The binder covers a surface of prefoldin subunit 4 from Polarella glacialis where a pair of short strands lies beside two helices. The strands offer an edge for backbone pairing, and nonpolar side chains from strands and helices form a patch bordered by charged residues.

Target sequence: MTDAVEPKDIEVEKDDQIRINKFSRLNLGYDDLDEEIKALKKSVQTYKDARDEIDACMEDEGILLKIGEAFTPVDEDSVGEKLGKLIDQAEARLSEATDEIEKVKTDLDALKKVLYSKFGNSINLEK

The starting design is a 64-residue minibinder with two helices and two strands: SEEEEEWLPVPMDFTREEFKYIAENLRKILDDEEAEEAVRQIEKAIESGDEAEEVVVFIPRRRR

Structure prediction before any mutation:
């Protein structure tokens, strides 16, 4: 052994700070999309269950709309049509959000690779 | 199963135009006095909001 190797401090450059800031922003976006996806799945199930209850009813039963403290009758056809629109909208957004979260995940993984390659164990990017 | 709940509550967002449509349909279905009361409640909800209003629709559940 002829030389002592002194450890070098890893210096954060401007581009590294930009990547860390982007990682933080994307991570928040991922969490927002994840929450939205969970809520959309629950909404779709609720709307479909409601449509099934309406379809199983052969009589003119009283569907009620609550506005404030008042209960107002509403026709089955109006509610059924609205449920169809809500299901279509929720499923379309769910598909779009799923594509978005996969893109965000890909970008996050790429940033992780670069940041871990330079900083190793001096940085923690895991949740 | 045999629960005592008779209703399925469903939160739904109706636009102002959808509320107007519901009001018009109610005038066709209910007698004049019932229709005017229902329309008055819907119009009150529309007046208080500029955007879609989230309300709860109660759907009767079938009994076994």
């Amino acid at each position: 052994m002829t030389d002592a190797v002194e450890p070098k401090d890893i210096e954060v450059e401007k581009d590294d700070q930009i990547r860390i800031n982007k990682f933080s922003r994307l991570n928040l976006g991922y969490d927002d999309l994840d929450e939205e996806i969970k809520a959309l799945k629950k909404s779709v199930q609720t709307y479909k269950d409601a449509r099934d209850e309406i379809d199983a009813c052969m009589e003119d039963e009283g569907i009620l709309l609550k506005i404030g403290e008042a209960f107002t009758p509403v026709d089955e056809d109006s509610v059924g049509e609205k449920l169809g629109k809500l299901i279509d909208q929720a499923e379309a957004r769910l598909s779009e959000a799923t594509d978005e979260i996969e893109k965000v995940k890909t970008d996050l993984d790429a940033l992780k690779k670069v940041l871990y390659s330079k900083f190793g164990n001096s940085i923690n990017l895991e949740k | 199963s045999e629960e005592e709940e008779e209703w399925l509550p469903v939160p739904m967002d109706f636009t102002r135009e959808e509320f107007k449509y519901i009001a018009e349909n109610l005038r066709k279905i209910l007698d004049d006095e019932e229709a005017e009361e229902a329309v008055r409640q819907i119009e009150k909800a529309i007046e208080s909001g500029d955007e879609a209003e989230e309300v709860v629709v109660f759907i009767p559940r079938r009994r076994r």

All structures and binding effects described here come from computation, and none has been measured. Each variant is compared with the parent, the best design so far, and every mutation is in the binder.

The first variant puts glutamate in place of Phe58 and valine in place of Arg62. In the binder's second strand, Phe58 pairs with the backbone of target Leu64 and rests on Lys66 and Phe71; Arg62 touches target Ala56. The variant ranks lower. The binder shifts, and Glu58 pairs with target Lys66 instead, leaving Phe71. Losing the ring may unsettle the strand, though the mutations cannot be judged separately.

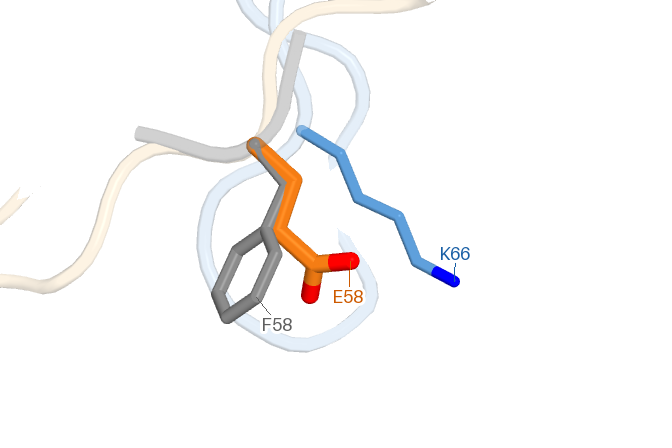
Glutamate in place of Phe58 near target Lys66, with the old binder laid onto the new pose, the old side chain gray, the new one orange and target residues blue. Throughout, dashed lines are the polar contacts of just the one model drawn; the text goes by what most predictions agree on, which may be fewer bonds.

Next come tryptophan in place of Leu8, which sits against target Ala50, and tyrosine in place of Pro11, which grazes target Tyr47. Both lie in the first strand. The design is predicted to bind more weakly. Trp8 contacts target Asp49 and Glu53 instead of Ala50, suggesting that the ring is too large for the leucine's spot, while Tyr11 adds little.

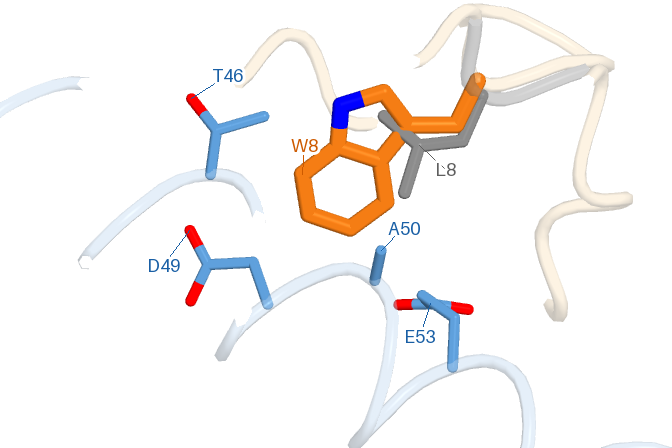
Tryptophan in place of Leu8, with target Thr46, Asp49, Ala50 and Glu53.

Glutamate in place of Asn25, which hydrogen-bonds to target Ser78, is paired with tyrosine in place of Ile59, which packs against target Ala50 and Ile54. This variant ranks far lower. Glu25 has no steady partner, Tyr59 extends to target Glu53, and binder Pro60 leaves target Gly62 and Ile63. The larger ring may pry the strand's end away.

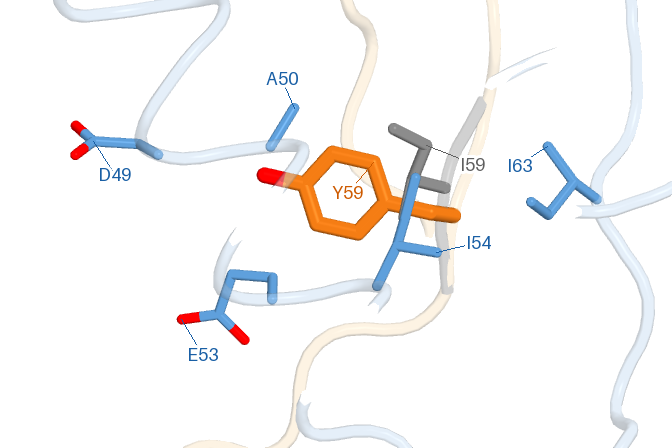
Tyrosine in place of Ile59, with target Asp49, Ala50, Glu53, Ile54 and Ile63.

In the binder's helices, alanine in place of Leu26 accompanies threonine in place of Ala38. Leu26 only brushes target Thr72, Pro73 and Val74, while Ala38 rests on Thr72. The pair is predicted to be advantageous, and this design becomes the parent. Thr38 keeps that contact, and binder Phe14 gains target Leu65 as binder Phe19 and Gln41 gain Ile67. The helices may settle better onto the target's strands, even though binder Asn25 loses its hydrogen bond.

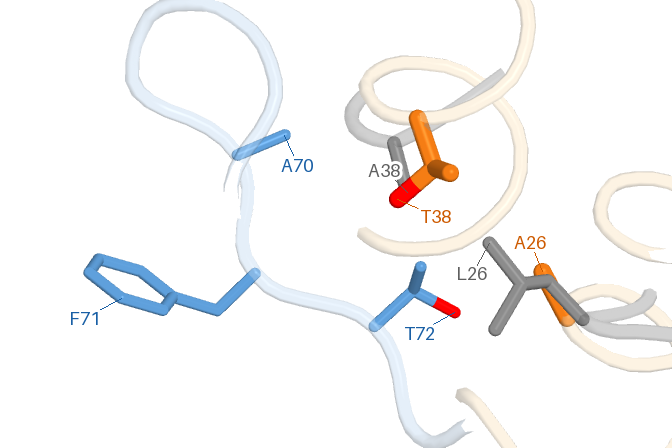
Threonine in place of Ala38 and alanine in place of Leu26, with target Ala70, Phe71 and Thr72 and the old binder laid onto the new pose.

The next variant has arginine in place of Asn25, now without a steady contact, and valine in place of Ala45, which touches target Ile67. It ranks about the same and is not kept. Arg25 forms a salt bridge with target Asp75 and a hydrogen bond to the Pro73 backbone, while Val45 stays on Ile67. Polar contacts at an interface's edge compete with water, which may explain the lack of gain.

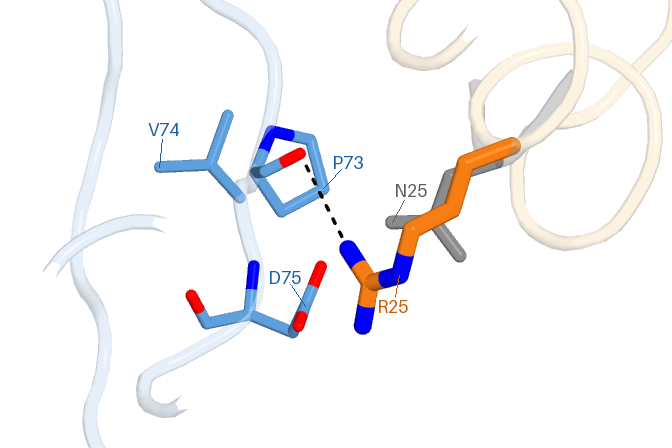
Arginine in place of Asn25, with target Pro73, Val74 and Asp75.

Serine in place of Ala26 comes with tyrosine in place of Val55 and proline in place of Val56. Ala26 grazes target Thr72, Val55 contacts target Leu65 and Ile67, and Val56 pairs with the backbone of target Lys66. The design is predicted to bind more tightly and becomes the parent, with all three mutations carried forward. Ser26 hydrogen-bonds to Thr72, Tyr55 lies on Ile67, and Pro56 packs against Lys66 while keeping the backbone bond, which proline can accept through its carbonyl. Binder Asp13 also gains a salt bridge to target Lys82. Any of these could contribute.

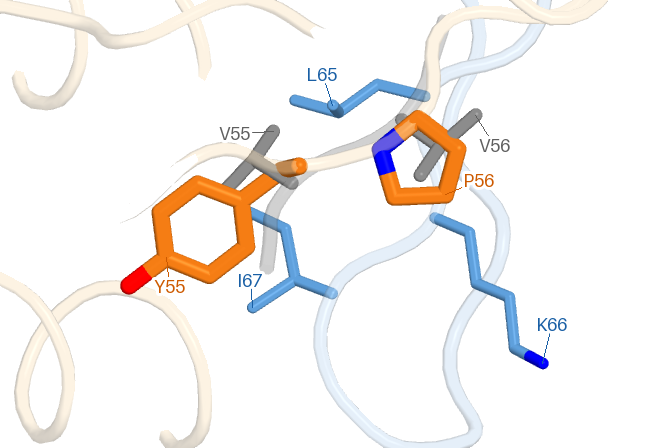
Tyrosine in place of Val55 and proline in place of Val56, with target Leu65, Lys66 and Ile67.

Another variant combines alanine in place of Pro9, tryptophan in place of Phe14 and aspartate in place of Glu37. Loop residue Phe14 rests on target Leu65, whereas Pro9 and Glu37 only skim target Thr46 and Ala70, respectively. The set is predicted to be very damaging. Trp14 keeps Leu65 and reaches target Lys82, but the binder loses its Asp13 salt bridge and the contact of its Phe19 with target Ile67. The bulkier ring may displace its neighbors.

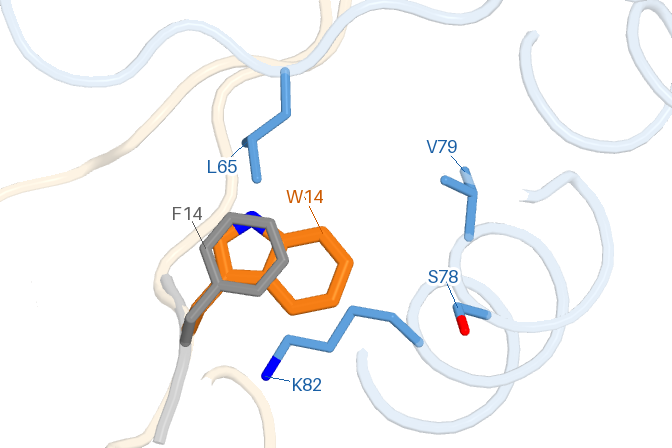
Tryptophan in place of Phe14, with target Leu65, Ser78, Val79 and Lys82.

Tyrosine in place of Glu5, which lies near the like-charged target Glu61, is tested with alanine in place of Glu54, which brushes target Tyr47. These mutations are predicted to be tolerated, with no clear gain, so the parent stays. Tyr5 packs against Glu61, and Ala54 makes no steady contact. The repulsion near the binder's terminus probably costs little. The binder's Asp13 salt bridge disappears here too, so it seems dispensable.

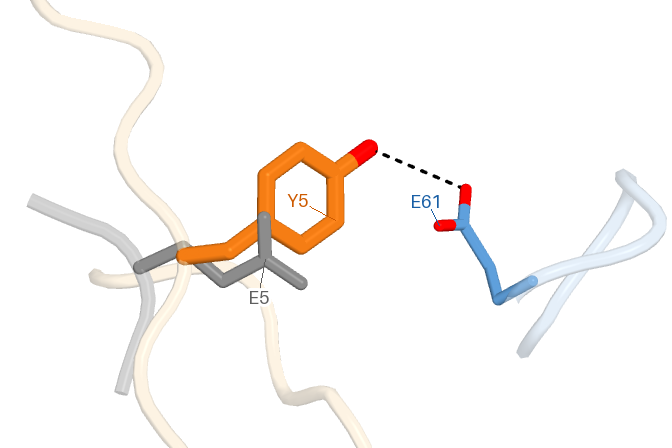
Tyrosine in place of Glu5, beside target Glu61.

Back in the second strand, leucine in place of Phe58 joins alanine in place of Ile59, removing the ring from target Lys66 and Phe71 and the branched side chain from target Ala50 and Ile54. The variant ranks much lower. Ala59 takes over the backbone pairing with target Leu64, and Leu58 turns toward target Ile63 and Val79. The strand appears to slip by one residue, and binder Leu8 comes off the target's helix as the pose shifts.

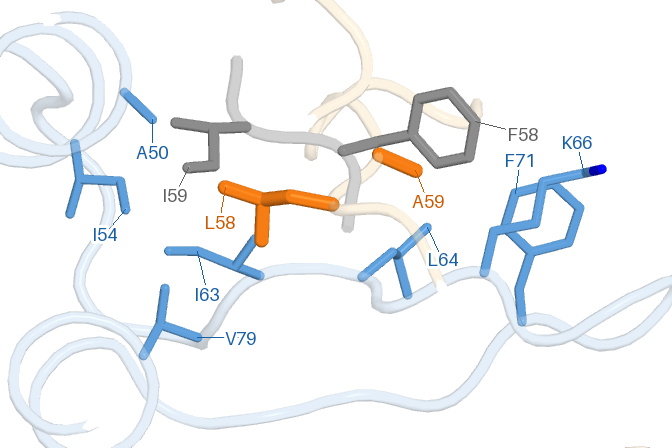
Leucine in place of Phe58 and alanine in place of Ile59, with target Ala50, Ile54, Ile63, Leu64, Lys66, Phe71 and Val79.

The following variant carries leucine in place of Phe19, valine in place of Pro60 and methionine in place of Arg62. Phe19 contacts target Ile67, Pro60 lies along target Glu61, Gly62 and Ile63, and Arg62 forms a salt bridge with that glutamate. It is predicted to bind much more weakly. Leu19 hardly reaches Ile67, and in a shifted pose Val60 and Met62 pair with the backbones of target Leu64 and Gly62. Proline cannot donate a backbone hydrogen bond, so replacing it may permit a different, less favorable strand alignment.

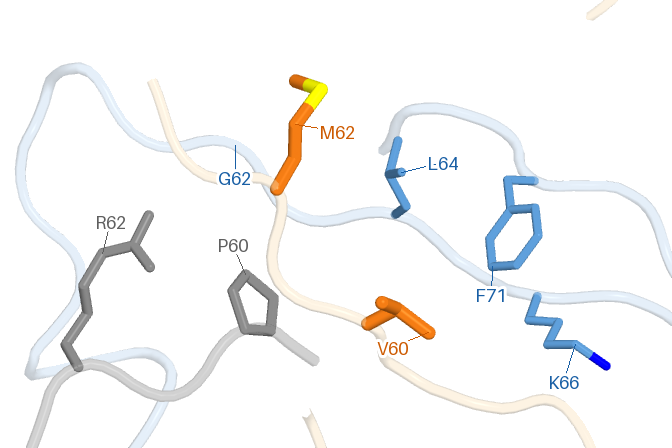
Valine in place of Pro60 and methionine in place of Arg62, with target Gly62, Leu64, Lys66 and Phe71 and the old binder laid onto the new pose.

Tyrosine in place of Trp7, threonine in place of Ile22 and proline in place of Arg63 arrive together. Trp7 covers target Leu64, Ile22 packs against target Leu65 and Val74, and Arg63 grazes target Glu53. This design ranks far below the parent. The binder moves, and none of the new residues holds a steady contact. Smaller, more polar side chains at positions 7 and 22 plausibly give up too much hydrophobic packing.

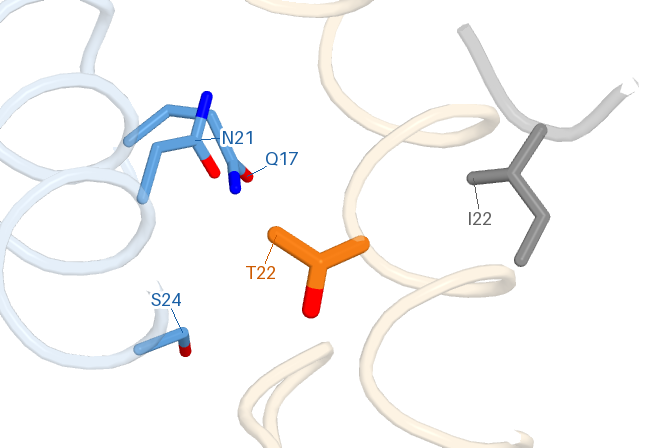
Threonine in place of Ile22, with target Gln17, Asn21 and Ser24 and the old binder laid onto the new pose.

Next are threonine in place of Phe14, aspartate in place of Tyr21 and tyrosine in place of Glu37. In the parent, Phe14 contacts target Leu65, Tyr21 hydrogen-bonds to target Asp75, and Glu37 skims target Ala70. Binding is predicted to be far weaker. Thr14 scarcely reaches Leu65 and Asp21 has no steady partner, losses that seem to outweigh Tyr37 packing on Ala70 and bonding to the target's Glu69 backbone. Together with the tryptophan variant, this hints that phenylalanine is well sized for position 14.

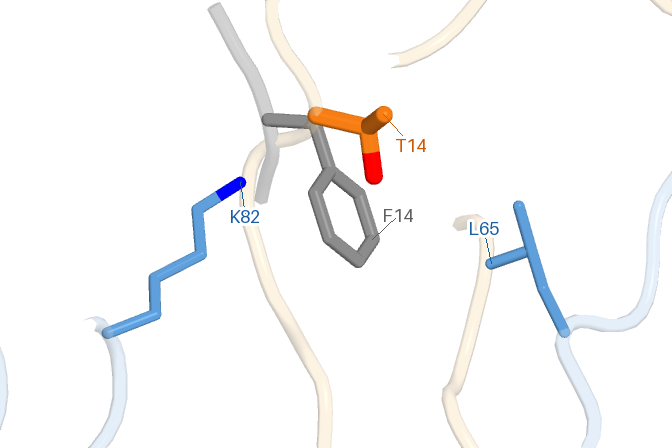
Threonine in place of Phe14, with target Leu65 and Lys82.

Glutamate in place of Tyr21, the partner of target Asp75, is combined with leucine in place of Val57, which sits on target Leu65, and histidine in place of Arg61, which forms a salt bridge with target Glu53. The variant ranks lower. Leu57 adds target Ile63 and Val79, but His61 trades the salt bridge for a hydrogen bond, and Glu21 makes no steady contact. An acid at position 21 may be poorly suited to the nearby Asp75.

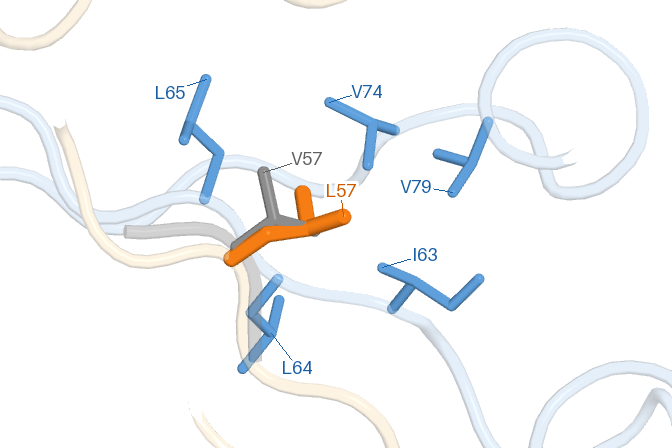
Leucine in place of Val57, with target Ile63, Leu64, Leu65, Val74 and Val79.

Valine in place of Pro11, which brushes target Tyr47, comes with tryptophan in place of Pro56, which packs and pairs with target Lys66. Predicted binding is essentially unchanged, and the parent is retained. Val11 remains peripheral, and Trp56 keeps the backbone bond without the packing. Since valine, proline and tryptophan all make this bond, the backbone probably matters more than the side chain at position 56.

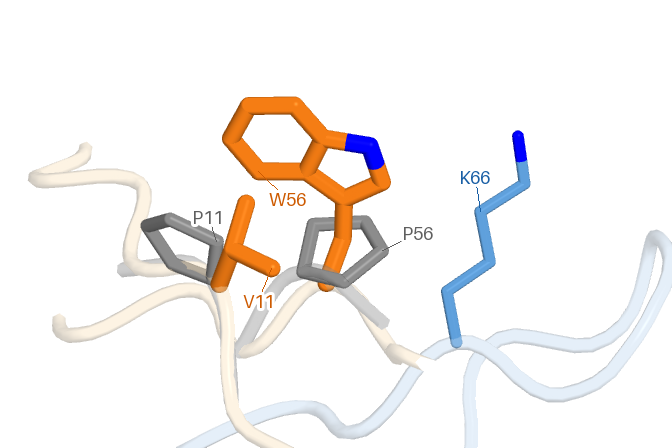
Tryptophan in place of Pro56 and valine in place of Pro11, with target Lys66 shown.

On the helices, tyrosine in place of Glu18 is paired with aspartate in place of Gln41. Glu18 packs against target Lys82 and forms a salt bridge with it, while Gln41 lies on target Ile67. The pair is predicted to be severely damaging. The binder cannot be placed reliably, so its new contacts are unknown. Removing a partner for the lysine and putting a charge beside the isoleucine are both plausible causes.

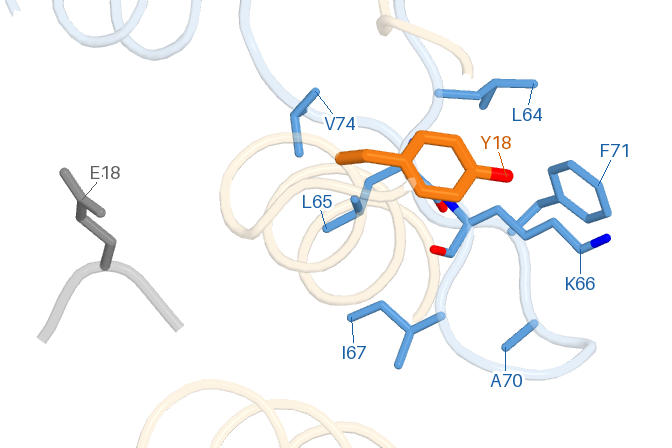
Tyrosine in place of Glu18, with the variant laid onto the parent's pose and target Leu64, Leu65, Lys66, Ile67, Ala70, Phe71 and Val74.

Lysine in place of Tyr55, leucine in place of Phe58 and lysine in place of Arg62 alter residues that contact, in turn, target Ile67, the Lys66 and Phe71 pair, and Glu61. The design ranks much lower. The pose shifts, both new lysines make only glancing contact, and Leu58 again faces target Ile63 and Val79, suggesting the same strand slippage as before.

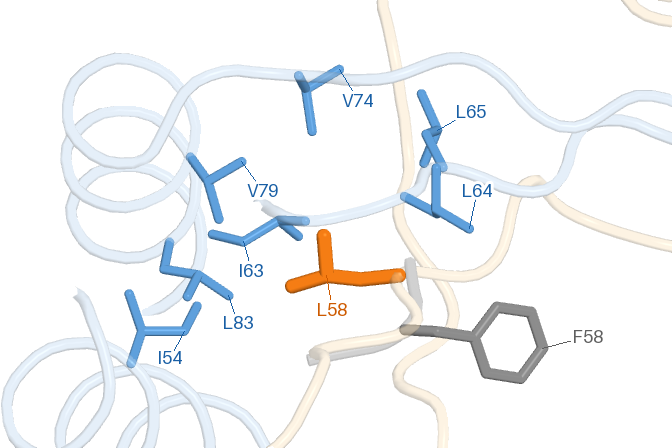
Leucine in place of Phe58, with target Ile54, Ile63, Leu64, Leu65, Val74, Val79 and Leu83.

Another variant has phenylalanine in place of Leu8, aspartate in place of Ser26 and lysine in place of Arg62. Leu8 rests on target Asp49 and Ala50, Ser26 bonds to target Thr72, and Arg62 pairs with target Glu61. It is predicted to bind far more weakly. Phe8 spreads to target Glu53 while binder Val10 loses target Thr46, and Asp26 meets target Pro73 without the Thr72 bond. Binder Arg63 takes over the salt bridge, so crowding at position 8 or charge at 26 seems the likelier cause.

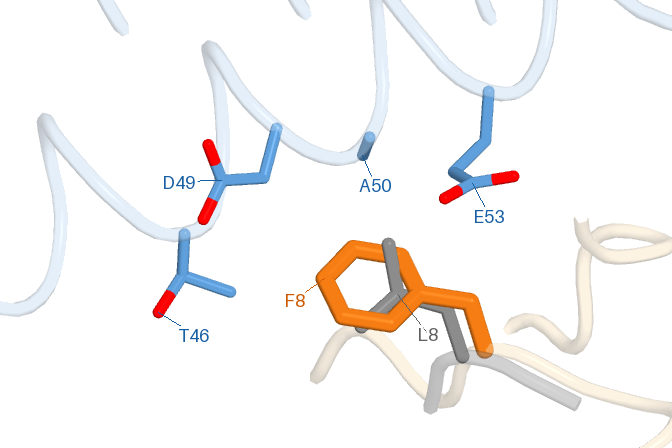
Phenylalanine in place of Leu8, with target Thr46, Asp49, Ala50 and Glu53.

Leucine in place of Tyr55, leucine in place of Phe58 and asparagine in place of Arg62 revisit the residues on target Ile67, on Lys66 and Phe71, and on Glu61. This variant ranks far lower. Leu55 has no steady contact, Asn62 makes no salt bridge, and Leu58 turns to target Ile63 and Val79 in a shifted pose. That turn recurs with different accompanying mutations, which implicates leucine at 58, although it is never tested alone.

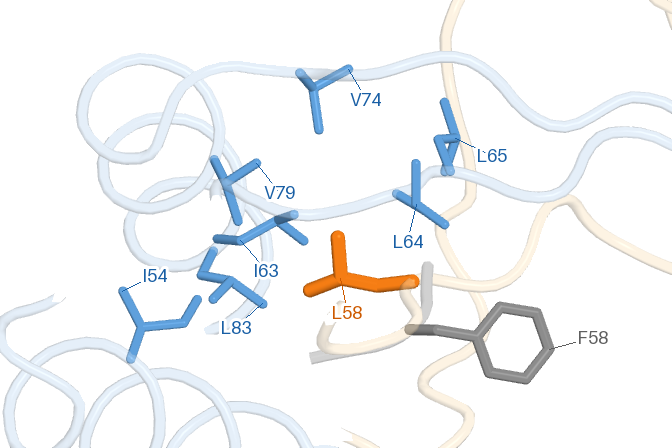
Leucine in place of Phe58, among target Ile54, Ile63, Leu64, Leu65, Val74, Val79 and Leu83.

The best design overall has serine in place of Leu26, threonine in place of Ala38, tyrosine in place of Val55 and proline in place of Val56. It ranks far higher than the start, and its interface is modelled with confidence.

Final sequence: SEEEEEWLPVPMDFTREEFKYIAENSRKILDDEEAEETVRQIEKAIESGDEAEEYPVFIPRRRR

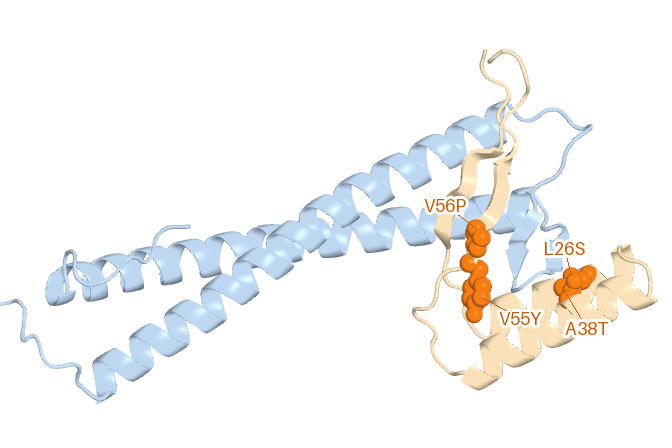
The final complex, with the target pale blue, the binder pale orange and side chains that differ from the start as orange spheres.

The predictions favor a binder strand that pairs through positions 56 and 58 with target Lys66 and Leu64. Phenylalanine at 58 covers target Phe71, isoleucine at 59 fits against Ala50 and Ile54, and proline at 60 appears to hold the alignment. Around this strand, the favored binder side chains are largely hydrophobic: Trp7 on target Leu64, Leu8 on Ala50, Phe14 and Ile22 on Leu65, and Phe19 and Tyr55 on Ile67. Small, uncharged residues at 26 and 38 suit target Thr72. At the rim, the best design matches binder Glu18 to target Lys82, Tyr21 to Asp75, and its arginines at 61 and 62 to Glu53 and Glu61.

Because mutations come in groups, the cautions are inferences. The predictions disfavor rings at binder positions 8 and 59, leucine or glutamate at 58, smaller polar residues at 14 and 22, and acids at 21, 26 and 41. Extra contacts at the edges bring little predicted benefit, and every variant that shifts the pose ranks lower.